A tryptophan sits on a loop of our target, among hydrophobic side chains and several glutamates. The protein is a DUF4871 domain-containing protein from Bacillaceae, and our binder is a nanobody, numbered sequentially along its chain. Every structure and binding outcome you will meet is a computer prediction, not a measurement.

Here is the target: MQNIDWEVSETFNSGSYVMRGLPEKIGLIDAPFKKSIVKKYMWHFWGDIPDGELTVLAIREGSNEIVPALIVPSPEEERFVWTYDSPGGPNNGADASLPSNMQLDKKGKWALLVYLGEKYFDNIVVEVN

Here is the starting nanobody: QVQLQESGGGTVQPGGSLKLSCSAAPERTSSLKQMGWFRQAPGQEREFVAGILLTFDFTYYADSVKGRFTISRDNAMNAVYLQMNSVKAEDTAVYYCAASDGAVDLRKAEDVEYWGQGTQVTVSS

The two are predicted to dock like this:
Amino acid sequence: MQNIDWEVSETFNSGSYVMRGLPEKIGLIDAPFKKSIVKKYMWHFWGDIPDGELTVLAIREGSNEIVPALIVPSPEEERFVWTYDSPGGPNNGADASLPSNMQLDKKGKWALLVYLGEKYFDNIVVEVN
Amino acid sequence: QVQLQESGGGTVQPGGSLKLSCSAAPERTSSLKQMGWFRQAPGQEREFVAGILLTFDFTYYADSVKGRFTISRDNAMNAVYLQMNSVKAEDTAVYYCAASDGAVDLRKAEDVEYWGQGTQVTVSS
């Protein structure tokens, strides 16, 4: 089990954006998370970045349940997935970047546990309102 | 082509326990990402019970079984198990092993790529 620090991740500047995460490691362009709202978020990665697909395991503070957070479009309905595309090249001051849609269905603090190529990379704690 | 074989079904008293098994063949050519269990009671649609992300050993459950059922895997045997504890009459159903090569969450039967043939579980007083 990853050791989660349940303080909302700090913000920092990269390129022309404010990001939330860990400077020089991982960040999302900072944007609100609202309960049960699908929105596009821009992932950014720095350093020694494993090759492979993005997997996000989401857990809410006080919960034992790990749930998917990534959303893919579908003609009939949007679908939760565990794993999405591989990160692309440098962008916004980061060594790699990747957009993804996400949805979190309950209010509170959430840890987004990030794996790249099935290797744990880091986590970001966000507040869902 | 993946074939799933269930075993371990049978009759159990309310409050009792039962362990179901599912093995995938051929073991060495399998590229499965997820395995899980669905169930179907008479007159009902197949409903999700439990799933496991094989690479990550992460498990997830339907609300109706959370805390009572546990899915697990045997790394050496390419098999998954469903430990059913504190069973209720409502758990009576045919239990199907399910699997997928893909990343889509297995909570819907339509996202299952491979089905087993089913094993009956009967909870009777």

That tryptophan is the target's W82, and the binder's L53 and Y60 start out against it. Each round makes replacements in the best binder so far, which we call the baseline.

We begin with T55R+V104I. The binder's T55, in CDR2, rests on target E118, while V104, in CDR3, grazes target R79, F80 and V81. In our computational screen, the pair is predicted to strengthen binding, and it becomes the baseline. R55 forms a salt bridge with target E53, and I104 packs against R79 and V81. Complementary charge and fuller packing could both help; we cannot separate them.

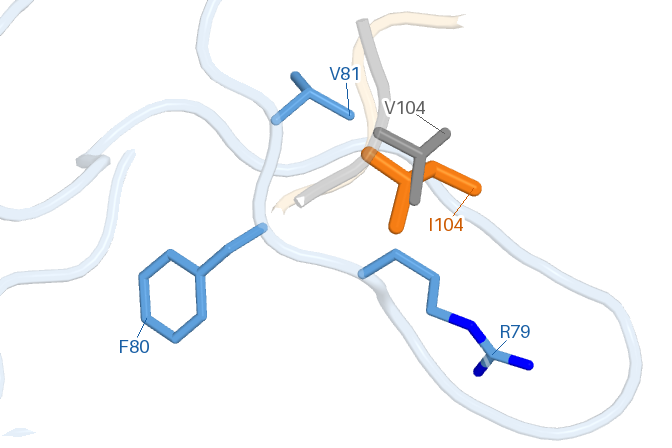
V104I beside target R79, F80 and V81, with the old side chain gray, the new one orange and the target blue. Here and below, any dashes link polar atoms that lie close in one sampled model; only those that persist from model to model count as bonds in the text.

Next comes F56I in CDR2, where the phenylalanine lies against target T55 and Y115. Predicted affinity improves greatly, so we carry it forward. I56 touches target L57, Y115 and E118, and the neighboring R55 gains packing with target E53 and G117. The branched side chain probably fits this patch better than the ring, letting its neighbors settle.

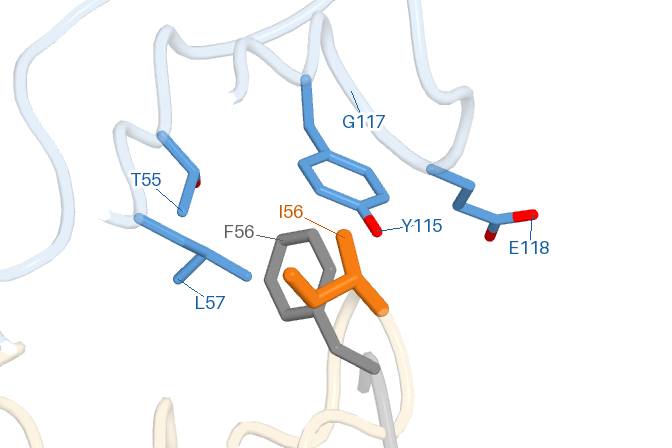
F56I among target T55, L57, Y115 and E118.

Now consider Y60S+R107K. Y60, in CDR2, leans on target W82; R107, in CDR3, makes a salt bridge with target E65 and a hydrogen bond to the backbone of I66. The pair seems, in the model, to diminish affinity sharply. S60 has no lasting contact, and K107 only brushes W82. Serine is presumably too small, and lysine keeps the charge without arginine's spread of hydrogen-bond donors. Either could be costly.

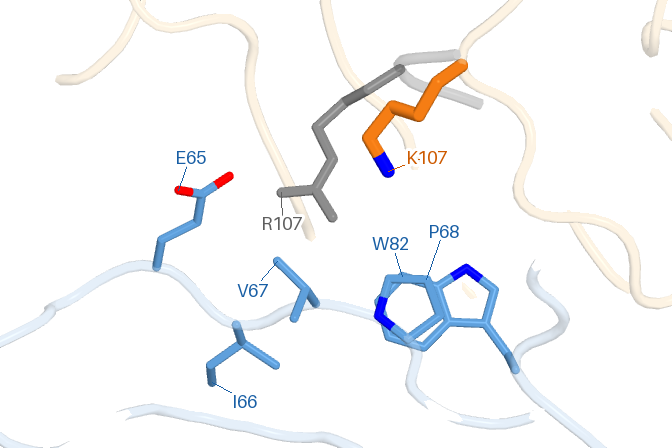
R107K near target E65, I66 and W82.

We turn to L53D+D111S. The CDR2 leucine packs against target W82, and the CDR3 aspartate pairs with target R79. Next to the baseline, this variant is expected to bind far worse. Neither new residue holds a contact, and the binder's R55 loses its salt bridge to E118. Aspartate seems a poor partner for a tryptophan ring, though both replacements remove an interaction.

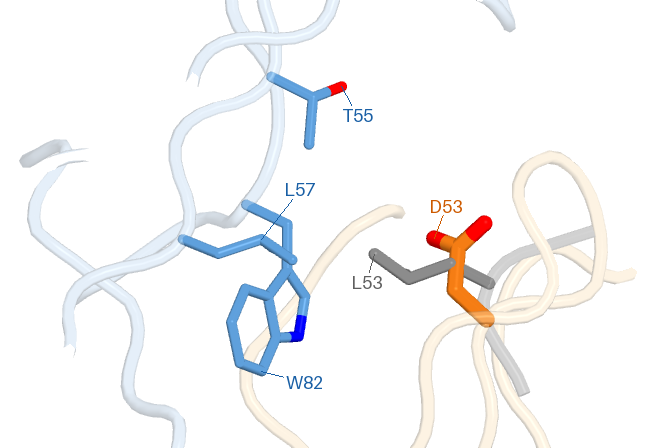
L53D beside target T55, L57 and W82.

I56L+F58V alters two CDR2 residues. I56 touches target L57, Y115 and E118, while F58 spans target L57, I66 and W82. For this variant, computed affinity falls far below the baseline. L56 trades L57 for target T55, and V58 reaches only L57. Thinner hydrophobic packing is a plausible cause, but this round cannot apportion it.

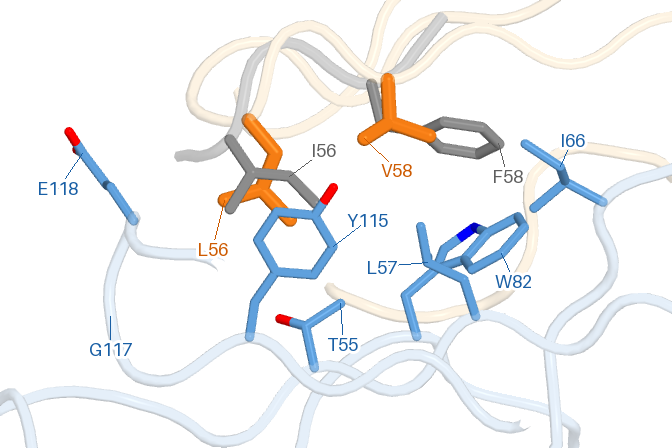
I56L+F58V against target L57, I66, W82 and Y115.

F58Y+D111E is chemically conservative, adding a hydroxyl to the ring on target L57, I66 and W82 and lengthening the acid paired with target R79. Our screen predicts weaker binding. Y58 keeps all three partners, while E111 touches R79 without a salt bridge. The hydroxyl may sit poorly in these greasy surroundings, but the contacts do not settle the cause.

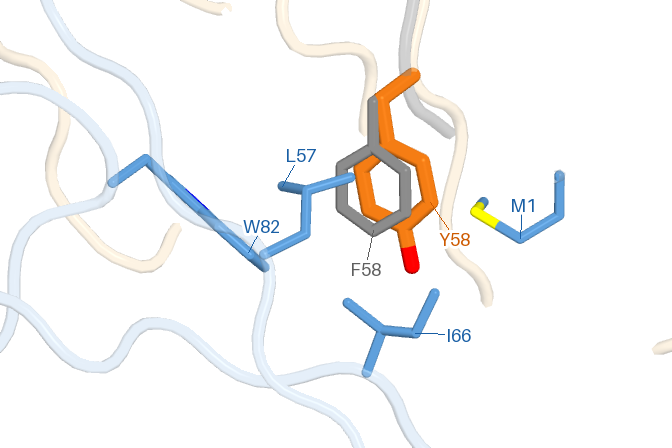
F58Y with target L57, I66 and W82.

Now take F58V alone, replacing that same ring across target L57, I66 and W82. Modelled affinity is greatly reduced. Valine again retains only L57, and the binder's R55 and A103 lose some packing. So F58V is enough for a large loss without I56L, probably because valine cannot span the patch.

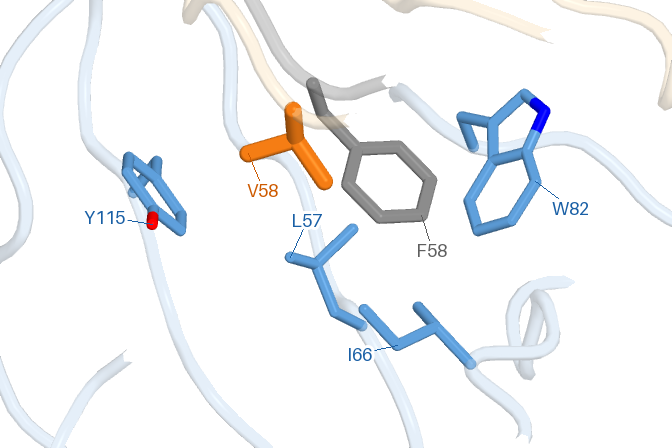
F58V amid target L57, I66 and W82.

L53Y+Y60L changes both CDR2 residues that start against target W82. In the prediction, this seems to diminish affinity severely. Both newcomers still touch W82, and Y53 adds a hydrogen bond to target T83, yet the binder's R55 and A103 lose packing. Perhaps the altered shapes unsettle the surrounding fit.

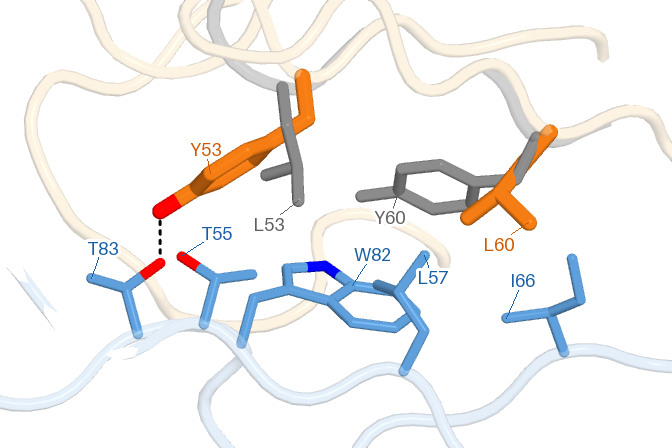
L53Y+Y60L around target W82 and T83.

F58L+R107L puts leucine in place of the ring on target L57, I66 and W82 and of the arginine holding target E65 and I66. Next to the baseline, the variant is predicted to bind much worse. L58 misses I66, L107 merely skims target F80, and the nanobody shifts, breaking the hydrogen bonds from its A103 and I104 backbone to W82. Losing both holds on I66 may let it slide.

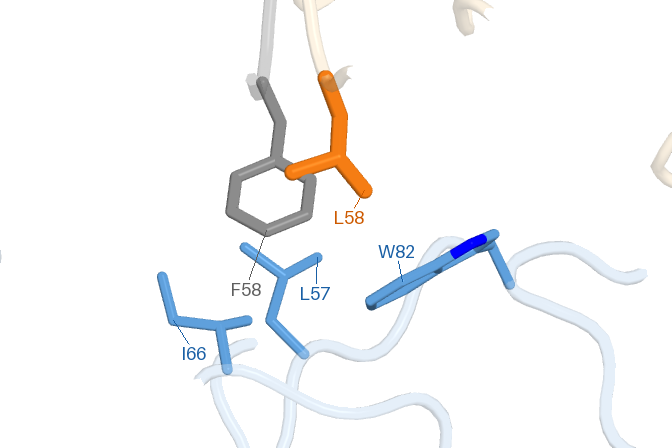
F58L beside target L57, I66 and W82.

Then comes D105F, at a CDR3 aspartate that rests against target P68. With this variant, computed affinity drops steeply from the baseline. The ring touches P68, F80 and W82, but the binder's I104 loses its hydrogen bond to W82, and R107 its salt bridge to E65. The added bulk probably displaces better interactions than it makes.

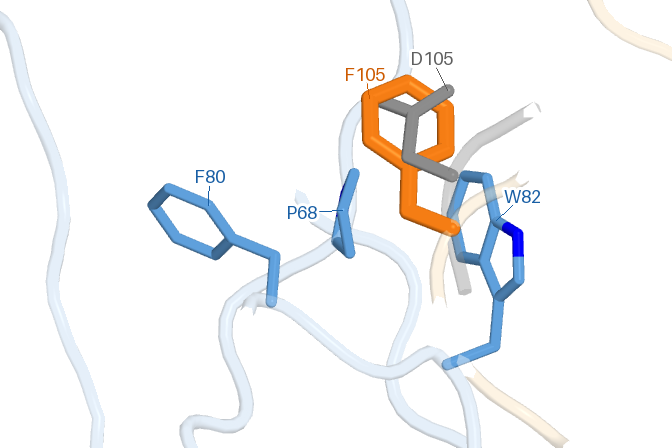
D105F against target P68, F80 and W82.

D111T replaces the aspartate paired with target R79, with nothing else changed. Our screen predicts essentially unchanged binding, and the baseline stays. T111 has no steady partner, and the hydrogen bond from binder I104 to W82 also goes. The salt bridge therefore looks dispensable, which casts suspicion on L53D and F58Y in the earlier pairs, without proving either responsible.

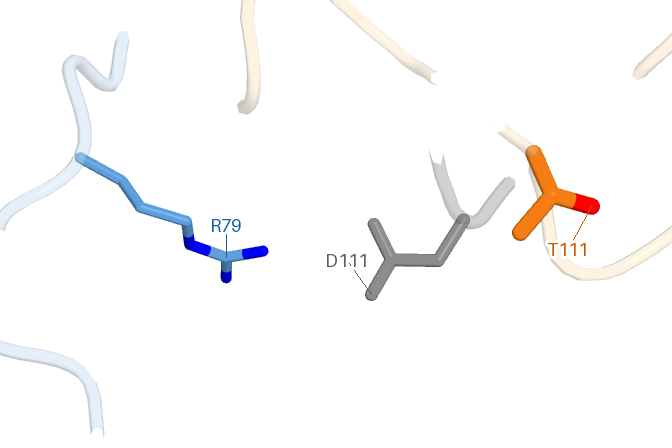
D111T near target R79.

Next is Q34I+G102E. Q34, in CDR1, only grazes target W82, and G102, in CDR3, has no regular contact. Predicted affinity improves, and this becomes the baseline. I34 remains a marginal contact, while E102 forms a salt bridge with target R79. That charge pair is the visible explanation, although the isoleucine may contribute.

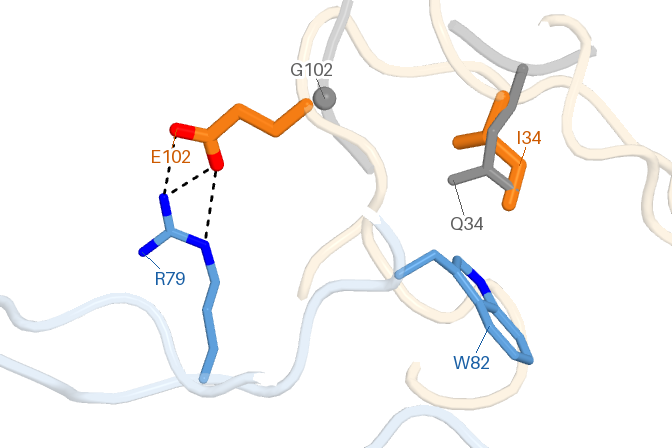
Q34I+G102E with target R79 and W82.

I34Y+D105W places aromatics where the binder brushes target W82 and rests on target P68. The pair seems to diminish modelled affinity substantially. Y34 still hardly reaches W82. W105 spreads over target V67, P68, F80 and W82, while binder I104 and R107 each lose a hydrogen bond. This resembles D105F and suggests crowding, though Y34 may share the cost.

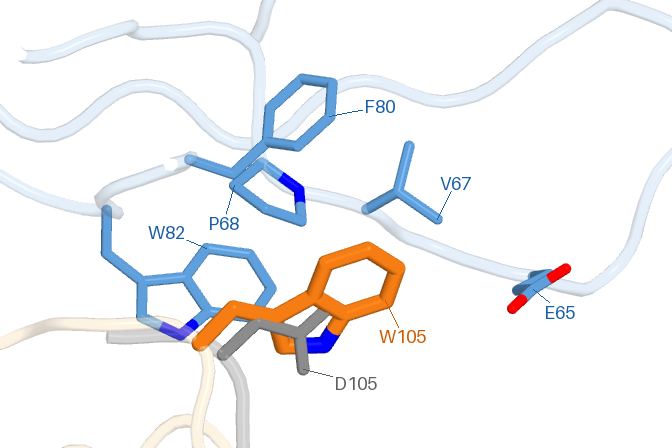
D105W among target V67, P68, F80 and W82.

Now we try L53Y by itself, at the leucine against target W82. Next to the baseline, it is expected to bind worse. Tyrosine keeps W82 and hydrogen-bonds to target T55 and T83, but binder I56 loses L57 and A103 loses T83. The larger ring likely nudges its neighbors away.

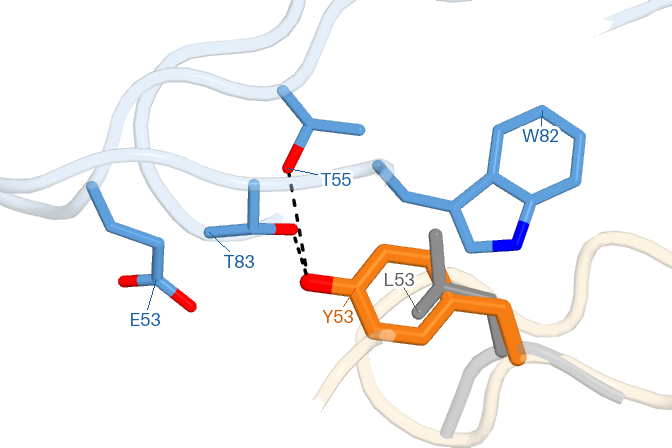
L53Y near target T55, W82 and T83.

L53F+I56V changes that leucine on W82 along with the isoleucine touching target L57, Y115 and E118. Computed affinity for the variant lands far below the baseline. F53 packs against target T55 and W82, binder A103 again loses T83, and V56 keeps only Y115. Too much bulk at one position and too little at the other could both matter.

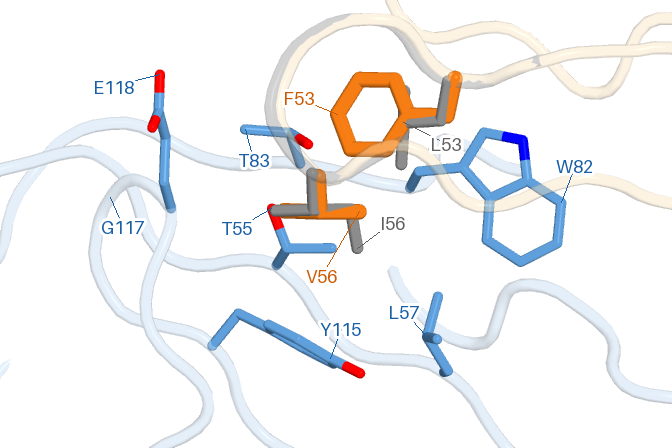
L53F+I56V beside target T55, L57, W82 and Y115.

The best design overall carries Q34I+T55R+F56I+G102E+V104I. It is predicted to bind far better than the start, with a confidently modelled interface.

Here is its sequence: QVQLQESGGGTVQPGGSLKLSCSAAPERTSSLKIMGWFRQAPGQEREFVAGILLRIDFTYYADSVKGRFTISRDNAMNAVYLQMNSVKAEDTAVYYCAASDEAIDLRKAEDVEYWGQGTQVTVSS

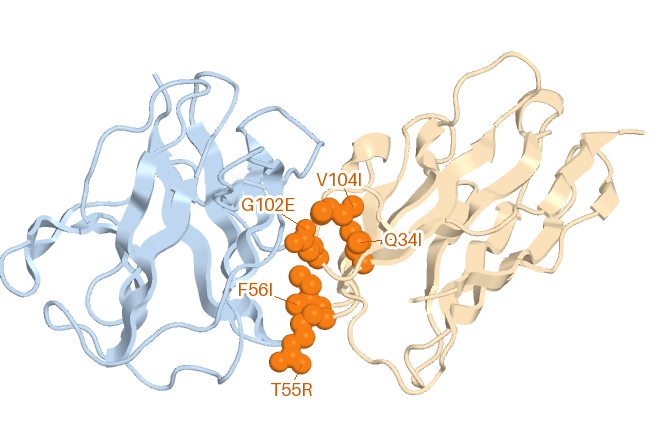
The final complex, with the target pale blue, the binder pale orange and side chains that differ from the start as orange spheres.

So what does this target want? The predictions favor a closely fitted hydrophobic core in CDR2: leucine at 53 and tyrosine at 60 against target W82, isoleucine at 56 against L57 and Y115, and phenylalanine at 58 across L57, I66 and W82. The backbone of binder A103 and I104 adds hydrogen bonds to W82.

Around that core, they favor complementary charges: binder R55 toward E53 and E118, R107 toward E65, and E102 toward R79, though none of these was tested alone. Position 111 tolerates threonine. The predictions argue against shrinking 58, and against aromatic rings at 53 or 105, where new contacts come at their neighbors' expense.